An aspartate sits between a serine and a glycine in a short loop of (R,R)-butanediol dehydrogenase from Staphylococcus aureus. That loop, with the neighbouring strands and helices, forms the site addressed here by a nanobody.

Target sequence: MTNNKVALVTGGAQGIGFKIAERLVEDGFKVAVVDFNEEGAKAAALKLSSDGTKAIAIKADVSNRDDVFNAVRQTASAIWRFPCHG

Starting nanobody: QVQLQESGGGLVQAGGSLRLSCAASGRTDSLIAMGWFRQAPGKEREFVAAVHWIGGTTYYADSVKGRFTISRDNAKNTVFLQMNSLKPEDTAVYYCAGLRRFDDVRKPENYAYWGKGTQVTVSS

A model of the two together, with the target as the first chain:
Amino acid sequence: MTNNKVALVTGGAQGIGFKIAERLVEDGFKVAVVDFNEEGAKAAALKLSSDGTKAIAIKADVSNRDDVFNAVRQTASAIWRFPCHG
Amino acid sequence: QVQLQESGGGLVQAGGSLRLSCAASGRTDSLIAMGWFRQAPGKEREFVAAVHWIGGTTYYADSVKGRFTISRDNAKNTVFLQMNSLKPEDTAVYYCAGLRRFDDVRKPENYAYWGKGTQVTVSS
């Protein structure tokens, strides 16, 4: 089942988090780069995917439970979209 | 069912600026991205810019980087293309398009919804 490998990487905009995200993309995952630094997350997603097929950015405060829950929902909505839901 | 309507086209001198708008209506929550494409007479439709609906990551064709900026109105389902330092080569019909699947934003064949287009003419 192609396109089923999806990962959410918190702190993914830089440092170790970005390296993890980069390796996941190399391994065939689509990645949500989750970070409080919105511009950093956007830049990281663009570096990981120049055509928009492998990564998205999500701004979230990972110490906030609602933000984390919403990041998971956004990832599912954007990347893990099922064909029968328009 | 997403309807797209472009506006803001016109005639402008080289070096000038224009701002295009694209209003989306209908089931806009189904959008993955919105993009701008352009087509000059006798040429193929060409990718200009796109923005992911979730997260706001932006993508640009090399020919427009540094001159054009795509943005989204957070309160409205409207996407803008700010075009600065316009050149005669930018003359084309500009189309707004909507992407429904997580796919290559640069390929027009991946876009499900299209506006009617707005003419941009850059005179020297």

All structures and effects on binding described here are computed predictions, not laboratory measurements. Numbering runs sequentially along each chain, without an antibody scheme. Each round modifies the best design so far, called the parent.

Round 1 makes the replacement V105K in the binder's CDR3, where valine shares a backbone-to-backbone hydrogen bond with that aspartate, target D51. Predicted affinity falls sharply, and the variant cannot be placed reliably on the target. Lysine might seem a natural partner for an acid, but the branched valine probably helps hold the backbone in its bonding position.

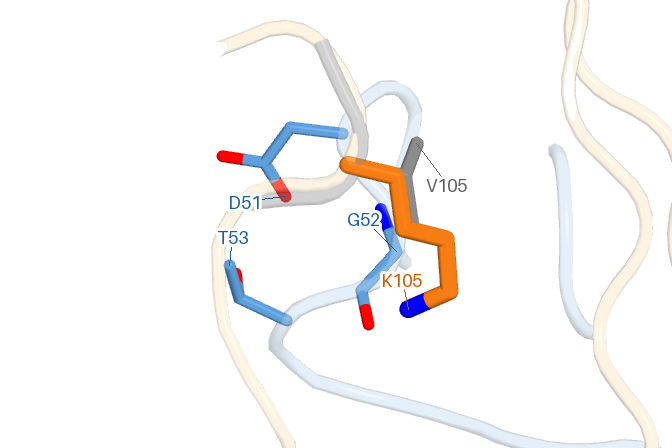
V105K overlaid on the parent's pose near target D51, G52 and T53, with the old side chain gray, the new one orange and target residues blue. Only one of the repeated predictions is pictured each time, with dashes for its possible hydrogen bonds; the description keeps to bonds found in a majority of the models.

Round 2 tests L31Y/D103I. In CDR1, L31 grazes target R81, while D103 in CDR3 brushes target D51, G52 and T53. With both in place, the binder is predicted to bind better and becomes the parent. Y31 makes no lasting contact and I103 keeps the same faint ones, so contacts do not explain the gain. Removing an acid near target D51 may help, but neither replacement can be credited alone.

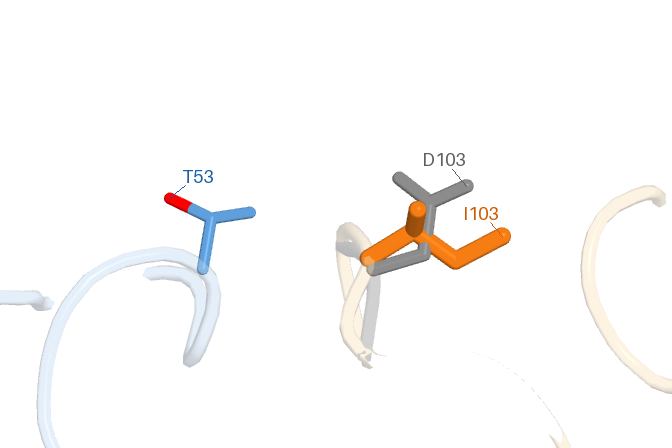
D103I beside target T53.

Round 3 combines Y59T/R100K. Y59 in CDR2 lies against target L46, S50 and G52, and R100 in CDR3 just reaches target R81. With this pair included, the binder is expected to fall far short of the parent, and no dependable binding arrangement emerges. Losing the ring that spans helix and loop is the likelier cause, though the replacements are not tested separately.

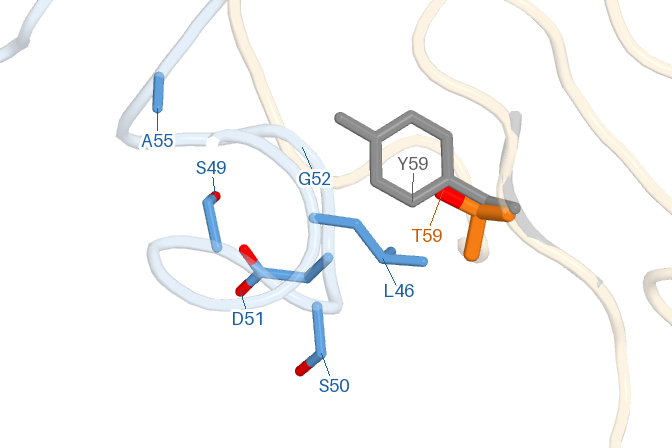
Y59T overlaid on the parent's pose near target L46, S50 and G52.

Round 4 tries H52T in CDR2, where histidine rests on target G52 and hydrogen bonds to its backbone. In the prediction, this severely compromises binding and leaves the binder's position uncertain. Threonine is polar too, but presumably cannot fill the ring's place against the loop.

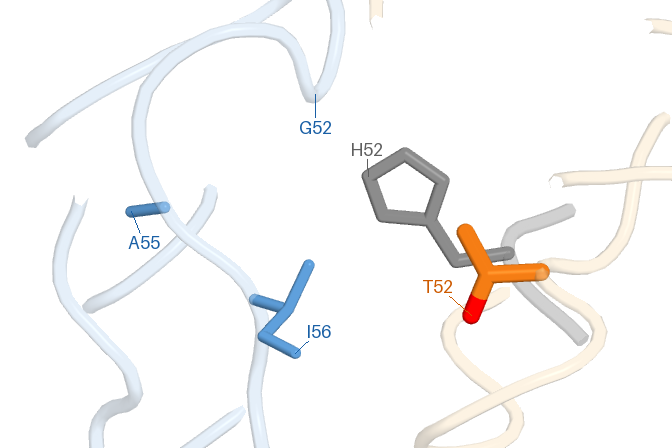
H52T near target G52, A55 and I56.

Round 5 introduces D104N in CDR3, whose aspartate presses against the likewise negative target D51. The modelled complex seems more tightly bound, and D104N is carried forward. Asparagine keeps the contact, and binder R106 gains a hydrogen bond to the backbone of target S50. A neutral side chain of similar shape probably relieves repulsion and lets the loops settle together.

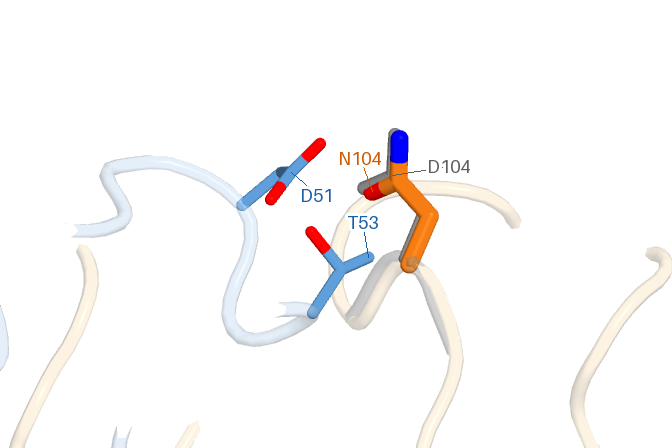
D104N beside target D51 and T53.

Round 6 uses H52L to revisit the histidine bonded to target G52. Computed affinity drops steeply, and no convincing complex forms. Since leucine fares as poorly as threonine, the position seems to prefer histidine's combination of flat shape and polarity.

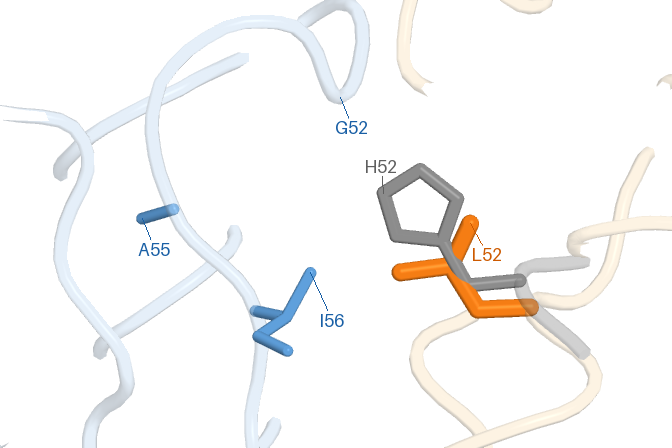
H52L near target G52, A55 and I56.

Round 7 makes F102L in CDR3, where phenylalanine nestles among target K30, T53, K54, A55, I56 and I79. As modelled, the variant plausibly binds worse. Leucine retains only target K30, T53 and I79, while binder H52 loses its hydrogen bond and binder R106 its contact with target D51. The smaller side chain probably underfills the site and unsettles its neighbours.

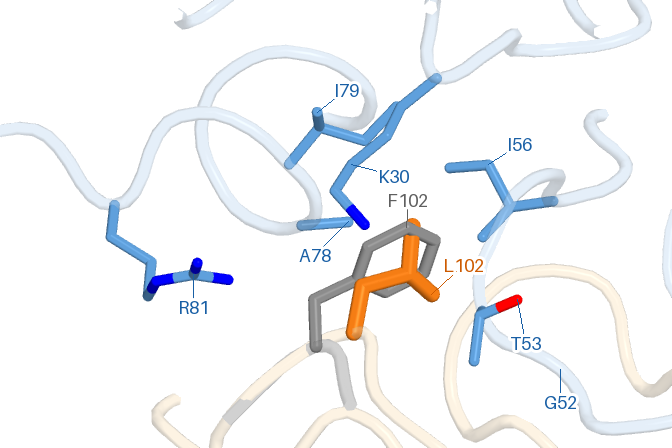
F102L among target K30, T53, I56 and I79.

Round 8 tests I54Y in CDR2, where isoleucine leans on Q74 and A78 of a target helix. As long as it carries this tyrosine, the binder is expected to underperform the parent. The ring keeps both contacts and adds target S77, so touching more of the helix need not mean fitting it better.

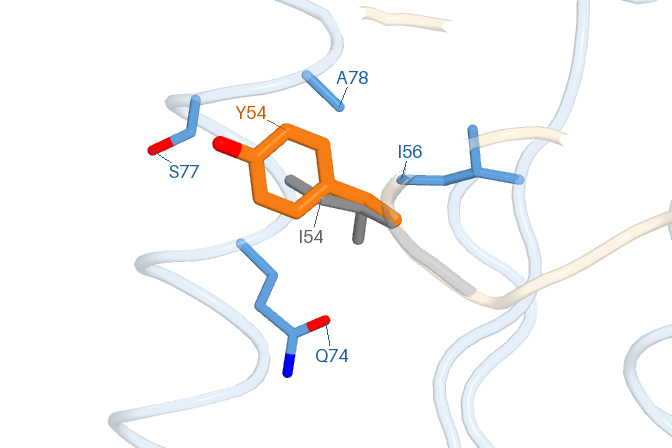
I54Y beside target I56, Q74, S77 and A78.

Round 9 tries R106F in CDR3, replacing the arginine that touches target D51 and bonds to the backbone of target S50. The calculation suggests a large loss of binding. Phenylalanine touches both residues, but its side chain offers neither a hydrogen bond nor a positive charge beside the acid, which likely accounts for the loss.

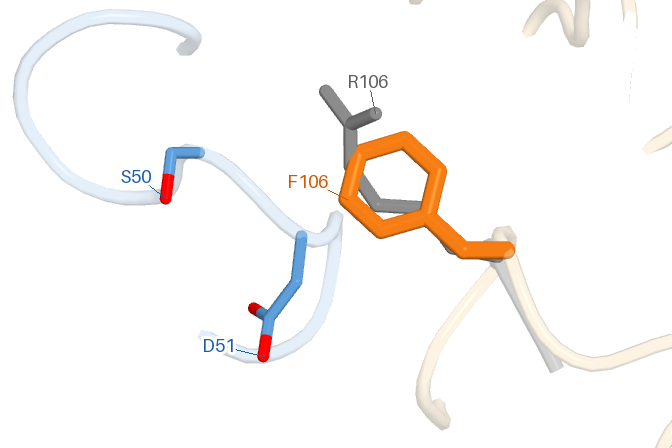
R106F beside target S50 and D51.

Round 10 introduces T57V in CDR2, where threonine meets L46 on a target helix. The predicted complex seems more tightly bound, and the variant becomes the parent. Valine keeps target L46 and adds target K42, although binder H52 loses its hydrogen bond. Exchanging a hydroxyl for a methyl probably suits the leucine and the hydrocarbon stretch of the lysine.

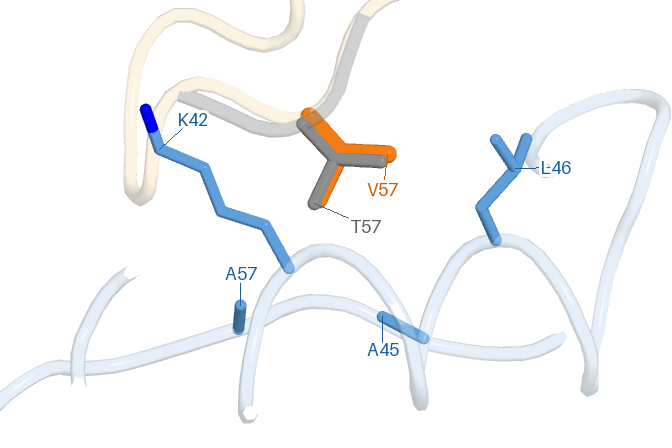
T57V near target K42, A45, L46 and A57.

Round 11 makes R101L at a CDR3 position with no persistent target contact. Predicted affinity declines. Leucine gains a contact with target R81, which does not explain the result. The arginine may instead support the shape of its own loop.

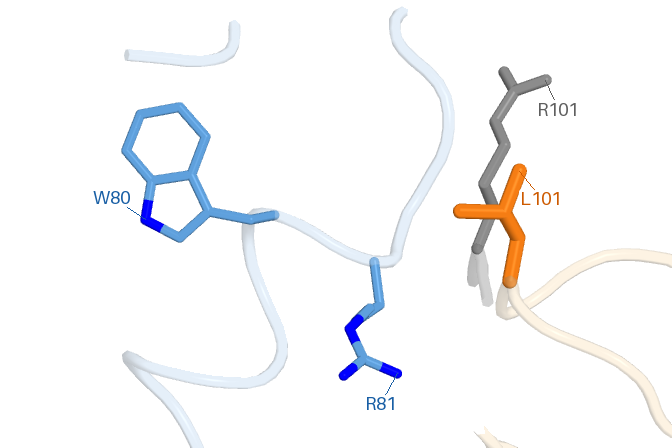
R101L near target W80 and R81.

Round 12 tests D29E/I54L. D29 in CDR1 has no stable partner on the target, whereas binder I54 touches target Q74 and A78. With both replacements in place, the binder is predicted to bind worse. E29 remains unengaged and L54 loses target A78. Leucine's different branching may fit the helix less well, though D29E could contribute.

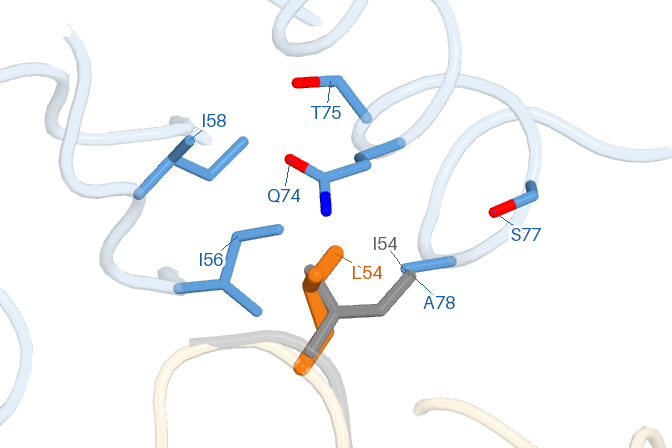
I54L near target Q74, S77 and A78.

Round 13 tries N104S at the CDR3 asparagine lying against target D51. With serine there, the binder is expected to track the parent closely, and the parent is retained. Serine keeps the contact, and the hydrogen bond from binder H52 returns. Avoiding negative charge here seems to matter more than the choice between these small polar residues.

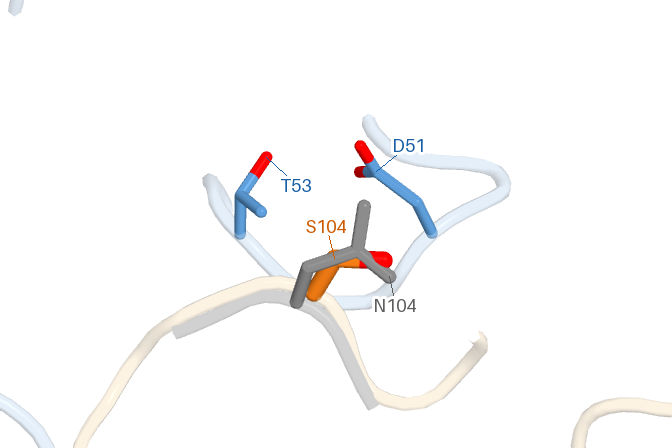
N104S beside target D51 and T53.

Round 14 combines I54L/R101E, changing the isoleucine against target Q74 and A78 and the unengaged CDR3 arginine. In the prediction, the pair appears to compromise binding. L54 again loses target A78 and E101 finds no steady partner, while binder H52 regains its hydrogen bond. The resemblance to round 12 casts suspicion on I54L, but neither round isolates it.

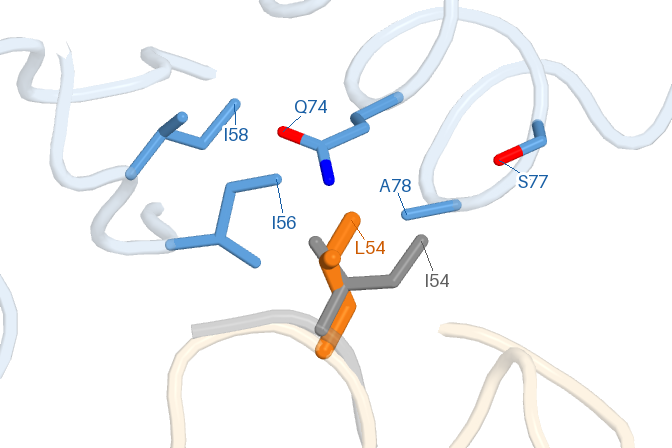
I54L near target I56, Q74 and A78.

Round 15 makes F102E, replacing the ring seated between target K30, the T53 to I56 stretch and I79. The modelled complex seems far more loosely bound, with no trustworthy placement of the binder. Despite the nearby lysines, burying a carboxylate against isoleucines is probably costly, and, as with leucine, the broad aromatic surface is gone.

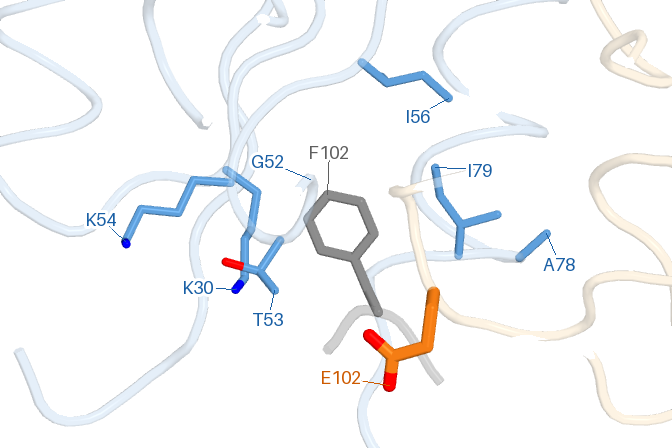
F102E among target K30, K54, I56 and I79.

Round 16 tests I54Q at the CDR2 contact with target Q74 and A78. Computed affinity is reduced. Glutamine keeps only target A78, and together with the tyrosine result this suggests that the helix suits a compact, nonpolar partner.

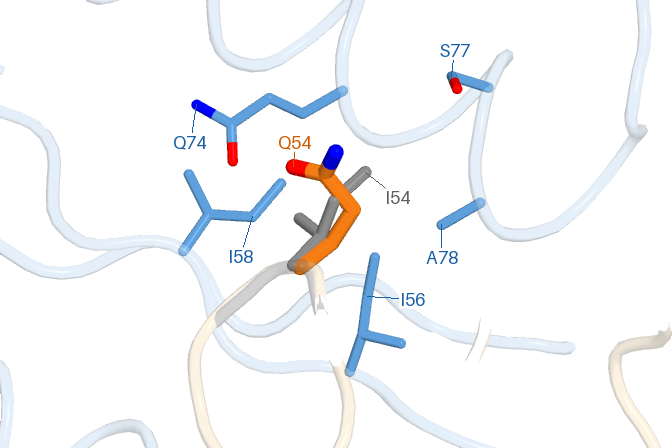
I54Q near target Q74, S77 and A78.

The best design overall is L31Y/T57V/D103I/D104N. Its interface is modelled with confidence, and it is predicted to bind far better than the starting nanobody.

Final sequence: QVQLQESGGGLVQAGGSLRLSCAASGRTDSYIAMGWFRQAPGKEREFVAAVHWIGGVTYYADSVKGRFTISRDNAKNTVFLQMNSLKPEDTAVYYCAGLRRFINVRKPENYAYWGKGTQVTVSS

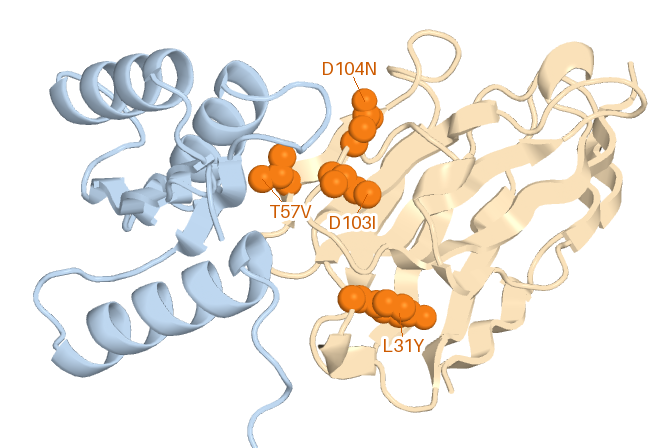
The whole final complex, with the target pale blue, the binder pale orange and the side chains that differ from the start as orange spheres.

Against this target, the predictions favor an interface carried by CDR2 and CDR3, with the aromatic binder F102 seated by target I56 and I79. Along the target's S50 to G52 loop, they favor histidine at binder position 52, valine at 105, a hydrogen-bonding arginine at 106 and probably tyrosine at 59. Facing target D51, binder position 104 does better with neutral asparagine or serine than with aspartate. The target helices suit the compact, branched, nonpolar binder residues I54 and V57. Binder I32 also touches the target but is untested, and Y31 and I103 are supported only as a pair.

The predictions argue against shrinking or charging the binder's F102, placing an acid beside target D51, putting lysine at binder position 105, or trading binder R101 or R106 for a hydrophobic residue. An added contact is not enough by itself, and appears to help only when shape and chemistry also match.